How swaps in a nanobody change its predicted grip on pyridoxamine 5'-phosphate oxidase

The target is pyridoxamine 5'-phosphate oxidase from the bacterium Neolewinella agarilytica, an enzyme that makes the active form of vitamin B6. The binder is a nanobody, a single antibody domain that reaches its target mainly through three loops, CDR1, CDR2 and CDR3. Every structure and every verdict below comes from computation, not from an experiment.

Target sequence: MSVLTLGGEKLWKRGWELLKRGAVDKRHDFNLAVLCSVTASLHPRSRTLVLRKALEEEGELWCYTDKRSEKAEAVNAGRDTLSWTFWSPRHNIQFNGSGRSHWLGAEESQQLFAALPRHSRKAYATLSAPGSPAVEGDSGLPTDWKKRNLAATNYAADNFGVLITHLTEVEILFLSRDGHQRLSAKRQPFRTWEFQWLVP
Starting binder sequence: QVQLQESGGGLVQAGGSLRLSCAGSGRTSGLYKMAWFRQAPGKEREFVSSIYLSDGFTVYRDSVKGRFTIARDNAANAVYLQMNSLKPEDTAVYYCAARRLSSDDYYWGQGTQVTVSS

This is the structural model for those sequences.
């Protein structure tokens, strides 16, 4: 039998407030997350990426990524449970969430790509896939990249994708001089989220 | 703006079936996802199911998975919820909802009552 407290609901709402702010404010600590995926040999892999949407009612987190990347391969191969970790030293809060992930549809993804300025398209514009061998730390962009207008960057749309993670497990760690707090939230039948305090 | 109208609710005995419909009208361009939520008396509104309109990807609340099926008809700007093996705990007002890529807000319908008697 779980025990729900009023403090747990406050910490939950605080975590989502930070996510919603992080999704729209590049300077916010929750704008960046570490995303973890698993290789076919069950090795964990992680990277930093930008939070693009946080939809609390659905429990969704969105990111943009290159479809040729290792995290994309993992999702396409059925290893689609991803973990997101956010840390804010300003607020002393860690938000960790995990769940099943899928691609946003091609039409919607292309609308989001079309809205990106040229400099934001660099992440999807390398000639070889992310992680490919490179000579002397080369960026992998076309040699004339700086000269290209927006239309000359449209080829990057072929590599662009939007991953959506539907969270089913969340942990929020709050660090305090008076003792740390750790909140677990899981989706259960008959409830939206079930809260439980854990030993930090 | 988008207007959503639900229909198909009613009274049914436990174990029975109902099919809810939601018709969208007005400014429907740019919608990417439609969903069903429900609210029982004295309880919070809860997610039931959603469908992404361009590729048909579906999400279900665990308690309805296998019993409920969401489907879309993009030509009609409509979604449907086929509800089988209904239980008294499924009794609620069912709301249709939709989202655009440009906003995090849902557009909501007026709701349709579903009552499952034992």
């Amino acid at each position: 039998m779980s025990v729900l407290t009023l403090g747990g609901e406050k910490l939950w709402k605080r975590g989502w407030e930070l996510l919603k702010r992080g999704a729209v404010d590049k300077r916010h600590d929750f704008n960046l997350a570490v995303l973890c995926s698993v290789t076919a040999s069950l090795h964990p892999r992680s990277r930093t990426l930008v939070l693009r949407k946080a939809l609390e009612e659905e429990g969704e987190l969105w990111c943009y990524t290159d479809k040729r990347s290792e995290k994309a391969e993992a999702v396409n191969a059925g290893r689609d449970t991803l973990s997101w970790t956010f840390w804010s030293p300003r607020h002393n809060i860690q938000f960790n969430g995990s769940g099943r992930s899928h691609w946003l549809g091609a039409e919607e993804s292309q609308q989001l790509f079309a809205a990106l300025p040229r400099h934001s398209r660099k992440a999807y514009a390398t000639l070889s896939a992310p992680g490919s061998p490179a000579v002397e730390g080369d960026s992998g962009l076309p040699t004339d990249w700086k000269k290209r207008n927006l239309a000359a960057t449209n080829y990057a749309a072929d590599n662009f994708g939007v991953l959506i993670t539907h969270l089913t497990e969340v942990e929020i760690l709050f660090l305090s001089r008076d003792g740390h707090q750790r909140l677990s939230a899981k989706r259960q039948p008959f409830r939206t989220w079930e809260f439980q305090w854990l030993v930090p | 703006q988008v207007q959503l109208q639900e229909s198909g609710g009613g009274l049914v005995q436990a174990g029975g079936s109902l099919r809810l419909s939601c018709a969208g009208s007005g400014r429907t361009s740019g919608l990417y996802k439609m969903a069903w939520f429900r609210q029982a008396p004295g309880k919070e509104r809860e997610f039931v199911s959603s469908i992404y309109l361009s590729d048909g990807f579906t999400v279900y609340r665990d308690s309805v998975k296998g019993r409920f099926t969401i489907a879309r008809d993009n030509a009609a700007n409509a979604v449907y919820l086929q509800m089988n093996s209904l239980k008294p705990e499924d009794t609620a007002v069912y709301y249709c909802a939709a989202r655009r890529l440009s906003s995090d807000d849902y557009y909501w319908g007026q709701g349709t009552q579903v009552t499952v008697s034992s």

Residues are numbered by simple position along each chain, not by an antibody scheme. The site on the target is rich in acid: E57, E58, E60, E107 and E108. Among these sit K53, the greasy L55, the aromatic W62, and H102, I164 and H166. In the starting model, the binder's Y32 and K33 (CDR1) meet W62, E108, E58 and E60. Its Y52, S54 and F57 (CDR2) cover H102, L104, I164 and E108. Its R99, L101, D104 and Y106 (CDR3) reach K53, L55, W62, E58, E108 and Q111. Each trial changes the working design, the best binder so far.

Trial 1 makes two swaps, V59A and D104S. In CDR2, V59 has only light contact with the target's H166. In CDR3, D104 forms a salt bridge with K53 and rests against L55. Would the variant outcompete the working design for the target?

Result: Plausibly not; it is predicted to lose. A59 now touches F190, but S104 holds no steady contact. Serine has no charge to offer K53, which may be part of the cost, though the two swaps can't be separated.

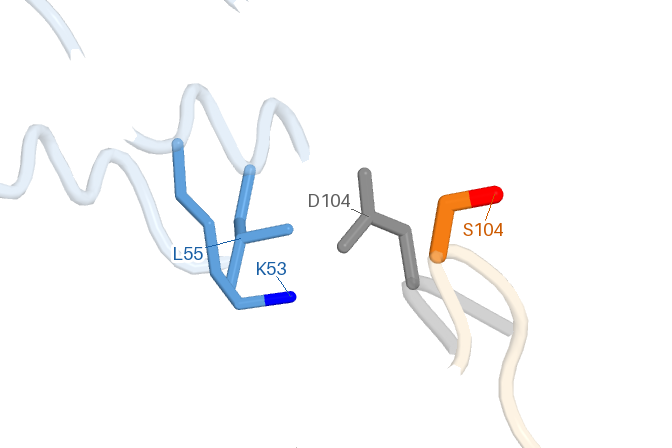
The D104S swap near target residues K53 and L55, with the old side chain in gray, the new one in orange and the target in blue. The close-ups each come from a single predicted structure, whose polar contacts are dashed; the text counts only contacts that most of the models share.

Trial 2 pairs Y32R with D104V, again on the starting design. Y32 in CDR1 lies against the target's W62 and E108, while D104 has the K53 salt bridge and the L55 contact. May I ask whether this pair is bad news for binding?

Result: Yes, very bad news, by prediction. The model gives no trustworthy placement for the variant, so its new contacts can't be read. Valine can't pair with K53 as an acid does, and arginine lacks tyrosine's ring; either loss could contribute.

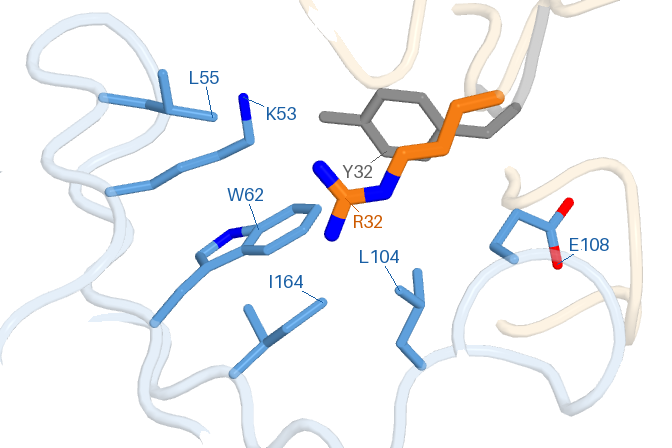
The Y32R swap, laid onto the earlier design's pose, near target residues W62, E108, K53 and L55.

Trial 3 is a single swap, Y52W. Y52, in CDR2, hydrogen-bonds to the target's E60 and rests against H102, L104 and I164. Tighter, looser or the same?

Result: Looser, by prediction. W52 still touches E60, H102 and I164 and adds H166, but the hydrogen bond and the L104 contact are gone. The likely reason is size: tryptophan is bulkier and may fit this spot less well.

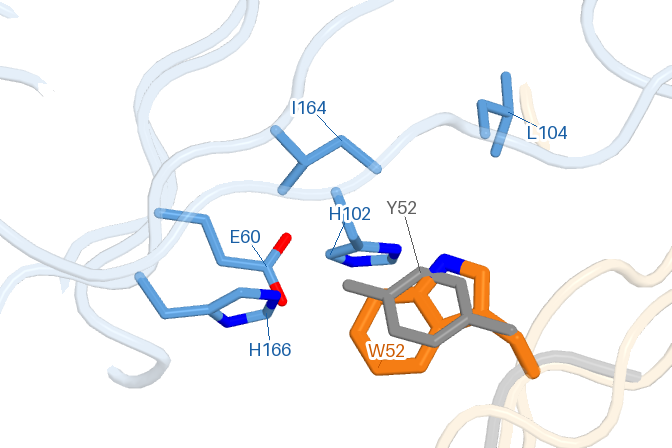
The Y52W swap near target residues E60, H102, L104, I164 and H166.

Trial 4 is F57Y. F57, also in CDR2, lies against the target's H102. If we introduce this swap, should we expect the binder to improve?

Result: Yes, an improvement is predicted, and Y57 joins the working design. Y57 touches H102 just as F57 did, and the binder's F37 gains a contact with E57. Tyrosine adds a polar hydroxyl to the ring, but the listed contacts don't show how that helps.

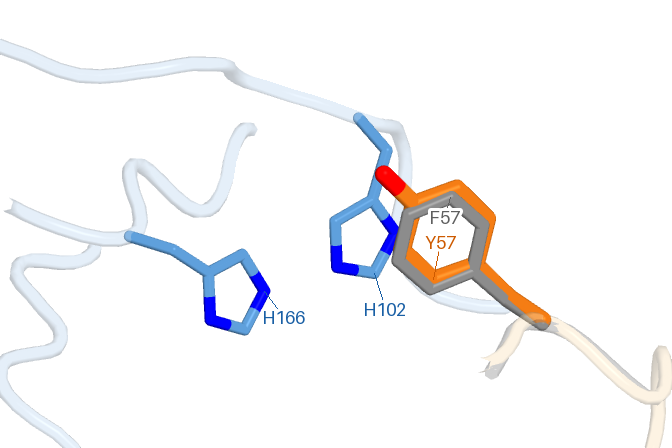
The F57Y swap near target residues H102 and H166.

Trial 5 combines S54T with Y106K. S54 in CDR2 hydrogen-bonds to the target's E108. Y106 in CDR3 hydrogen-bonds to E58 and rests against it. Is binding diminished in this variant?

Result: No; it is predicted to be enhanced, and both swaps are carried forward. T54 keeps the hydrogen bond to E108 and also touches E107, while K106 forms salt bridges with E57 and E58. A positive charge facing two acids is a plausible source of gain, but the swaps came together, so the credit stays shared.

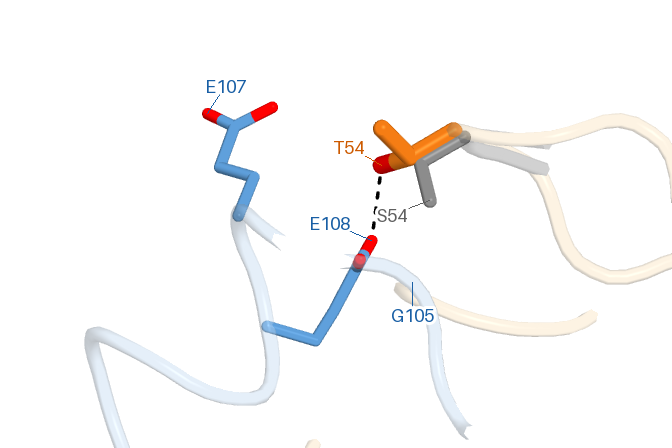
The S54T swap near target residues G105, E107 and E108.

Trial 6 is Y32A alone. In the working design, Y32 still lies against the target's W62 and E108. Would the variant outcompete it?

Result: Plausibly not; it is predicted to lose by a wide margin. No reliable pose emerges, so there are no new contacts to describe. Alanine removes the whole aromatic ring, and with no second swap present, the loss belongs to this position.

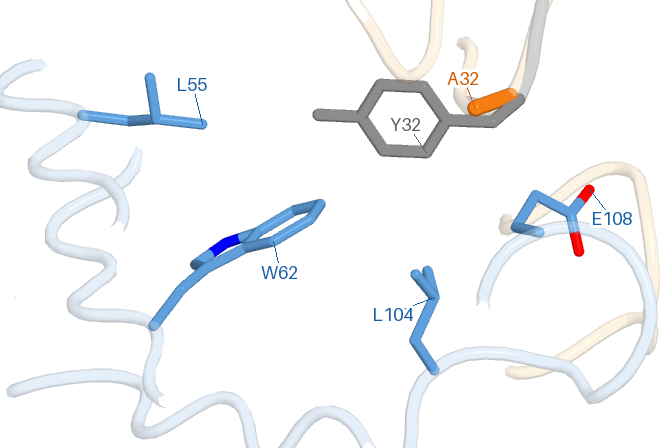
The Y32A swap, laid onto the earlier design's pose, near target residues W62, E108, L55 and L104.

Trial 7 brings Y32R together with T54G. Y32 touches W62 and E108; T54 touches E107 and E108 and hydrogen-bonds to E108. Is the pair bad news for the binder?

Result: Yes, and the predicted drop is large. This time the pose is readable: R32 forms a salt bridge with E60 and still touches W62, while G54 reaches E108 only through its backbone. The new charge pairing evidently doesn't make up for what the two swaps remove together.

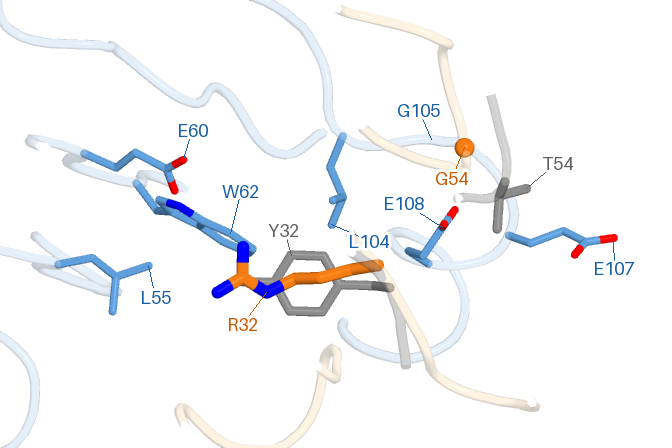
The Y32R and T54G swaps near target residues E60, W62, E107 and E108.

Trial 8 sets T54V beside Y57W. T54 has its contacts with E107 and E108, including the hydrogen bond, and Y57 lies against H102. What is the verdict: tighter, looser or the same?

Result: Much looser, by prediction. V54 touches G105, E107 and E108, and W57 stays on H102, so most contacts survive. Valine, however, has no hydroxyl to hydrogen-bond with E108, which may matter; the bulkier W57 could also be at fault.

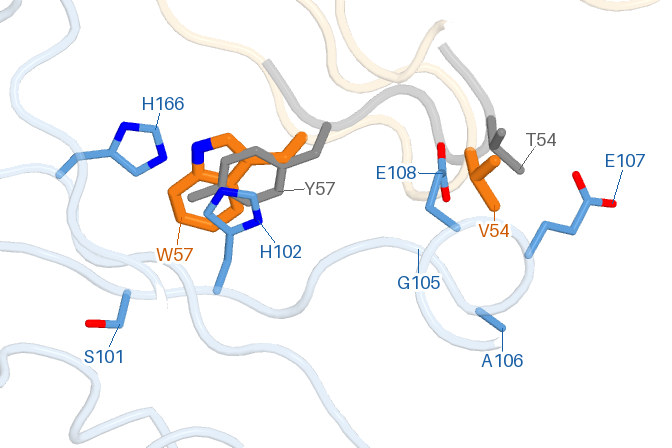
The T54V and Y57W swaps near target residues H102, G105, E107 and E108.

Trial 9 joins Y57K and R99F. Y57 touches H102. R99, in CDR3, forms a salt bridge with the target's E58 and rests against L55. Should we expect this pair to improve the binder?

Result: No, a steep decline is predicted. K57 still touches H102 and F99 touches E58, but the salt bridge from R99 is gone, as are K33's with E58 and Y52's hydrogen bond to E60. Phenylalanine offers E58 neither a charge nor a hydrogen bond, a likely handicap, although Y57K may share the blame.

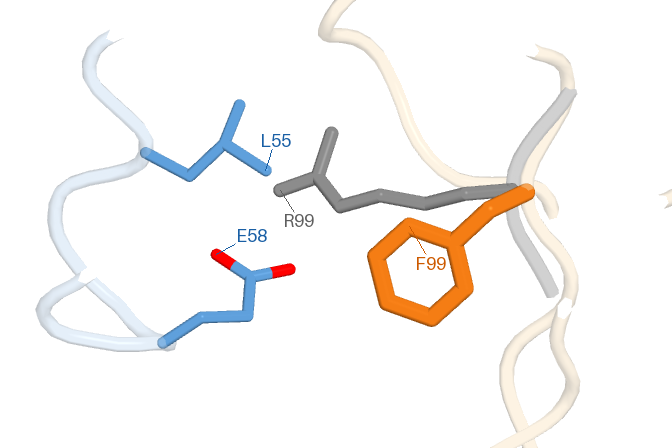
The R99F swap near target residues L55 and E58.

Trial 10 couples Y32K with V59A. Y32 touches W62 and E108, and V59 rests against H166. Is binding to the target diminished?

Result: Yes, strongly, by prediction. Neither new residue can be placed with confidence. Lysine brings a positive charge to an acidic area but no aromatic ring for W62, which may be what counts; the part played by V59A is unclear.

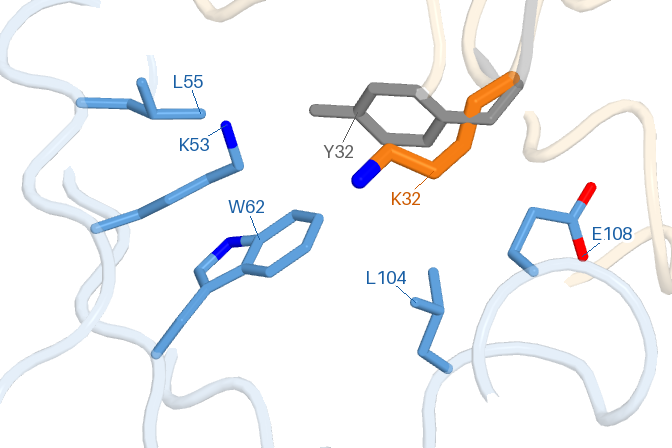
The Y32K swap, laid onto the earlier design's pose, near target residues W62, E108, K53 and L55.

Trial 11 changes two neighbors in CDR1, Y32N and K33R. Y32 touches W62 and E108, and K33 forms salt bridges with E58 and E60. Would this variant outcompete the working design?

Result: Plausibly not; it is predicted to fall far behind. N32 touches E108 but no longer W62, and R33 pairs with E60 but not E58. Asparagine is small and has no ring, a probable weakness, while the effect of K33R can't be told apart.

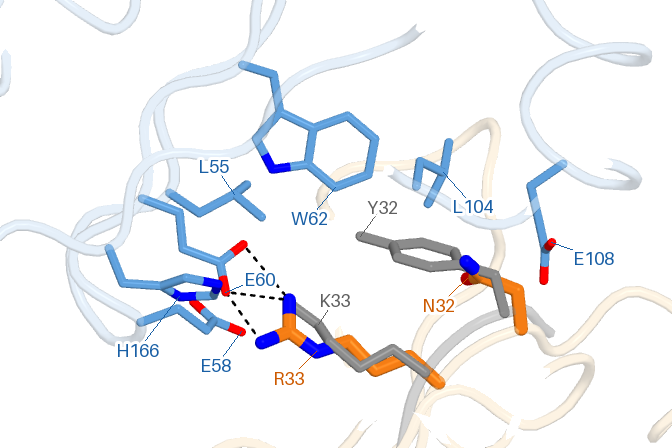
The K33R and Y32N swaps near target residues E58, E60, W62 and E108.

Trial 12 is Y52S alone. Y52 now hydrogen-bonds to E60 and rests against H102, L104, I164 and H166. Is this swap bad news for binding?

Result: Yes, very bad news, by prediction. S52 keeps no steady contact with the target, and K33 loses its salt bridge with E58. Serine is probably too small to replace the ring's broad contact.

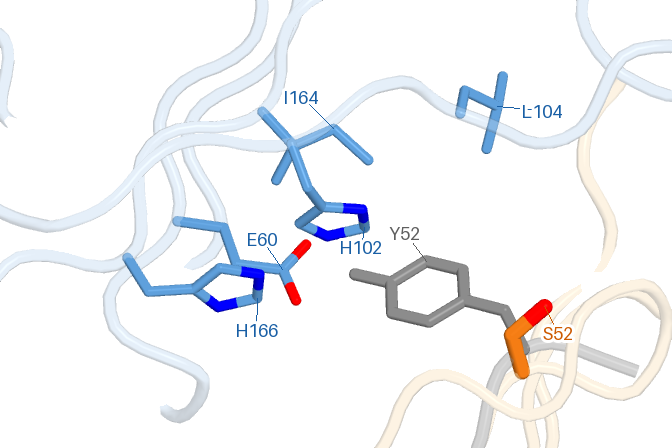
The Y52S swap near target residues E60, H102, L104, I164 and H166.

Trial 13 takes the hydroxyl off two CDR2 tyrosines at once, Y52F and Y57F. Y52 has the E60 hydrogen bond and its four neighbors; Y57 has H102. Tighter, looser or the same?

Result: About the same, by prediction, so the working design stays. F52 loses the hydrogen bond but keeps H102, L104, I164 and H166, and F57 keeps H102. The rings seem to do most of the work here, although opposite effects of the two swaps could cancel.

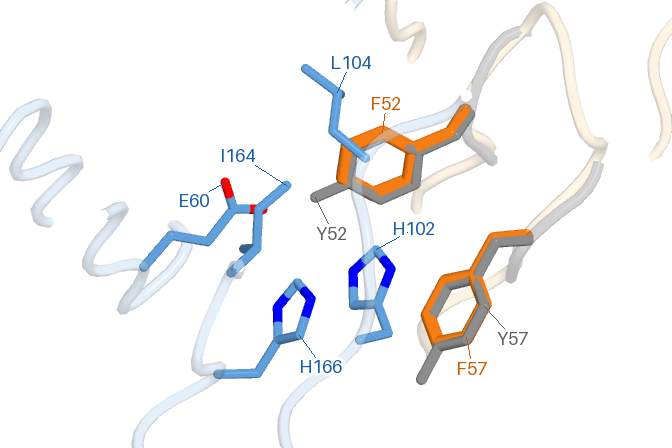
The Y52F and Y57F swaps near target residues E60, H102, L104, I164 and H166.

Trial 14 is R99Y. R99 has its salt bridge with E58 and its contact with L55. If we make this swap, should the binder improve?

Result: No meaningful change is predicted, and R99 stays. Y99 hydrogen-bonds to E58 and rests against it, while the L55 contact goes. A hydrogen bond to the acid may stand in for the lost charge pairing.

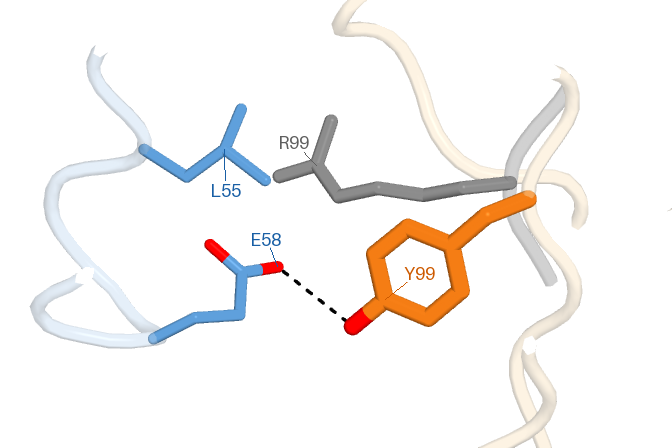
The R99Y swap near target residues L55 and E58.

Trial 15 pairs K33W with D55S. K33 forms salt bridges with E58 and E60; D55, in CDR2, has only slight contact with W103 and G105. Is binding diminished in this variant?

Result: No; it is predicted to be enhanced, and both swaps are kept. W33 only grazes E58, and S55 touches the same two residues as lightly as D55 did. T54 gains a contact with G105. These contacts don't explain the gain, since two salt bridges vanish, and neither swap can be credited alone.

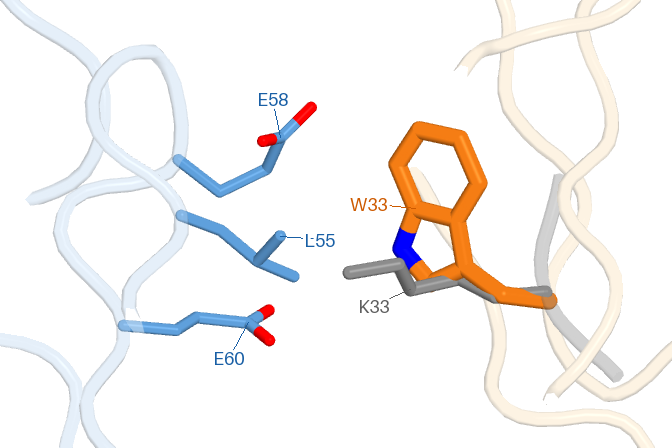
The K33W swap near target residues L55, E58 and E60.

The working design after this last trial is the overall best. It carries K33W, S54T, D55S, F57Y and Y106K, and is predicted to bind far better than the starting design.

Final binder sequence: QVQLQESGGGLVQAGGSLRLSCAGSGRTSGLYWMAWFRQAPGKEREFVSSIYLTSGYTVYRDSVKGRFTIARDNAANAVYLQMNSLKPEDTAVYYCAARRLSSDDKYWGQGTQVTVSS

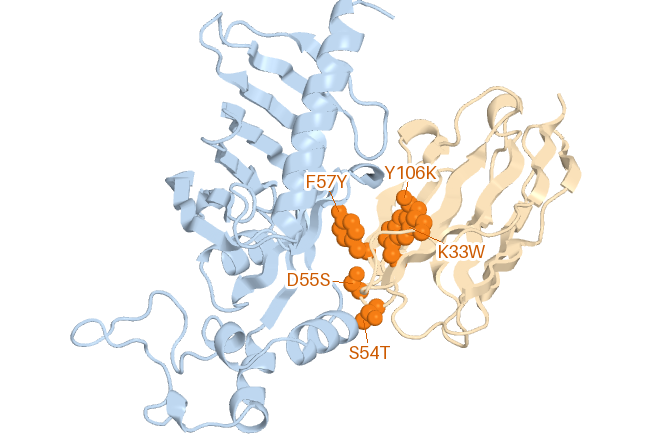
The whole final complex, with the target in pale blue, the binder in pale orange and the side chains that differ from the start as orange spheres.

What does this target want from a binder? The predictions favor an aromatic residue at binder position 32, against W62 and E108: alanine alone fails badly there, and arginine, lysine and asparagine all sit in variants that fall far behind. Position 52 wants a ring the size of tyrosine's or phenylalanine's beside H102 and I164; tryptophan does worse and serine much worse. At position 57, tyrosine beats phenylalanine when tested alone, though the paired change back, made with Y52F, comes out even.

Facing the acids, position 99 seems to need a partner for E58, either arginine or tyrosine. Lysine at 106, opposite E57 and E58, and threonine at 54, beside E108, arrived together in a better variant. An acid at 104 suits K53, though it was never tested alone. Position 33 is a caution: giving up its salt bridges came with a gain, so more charge pairs need not mean a better binder. What to avoid, on these predictions, is losing the ring at 32 or 52, or leaving E58 with a purely greasy partner at 99.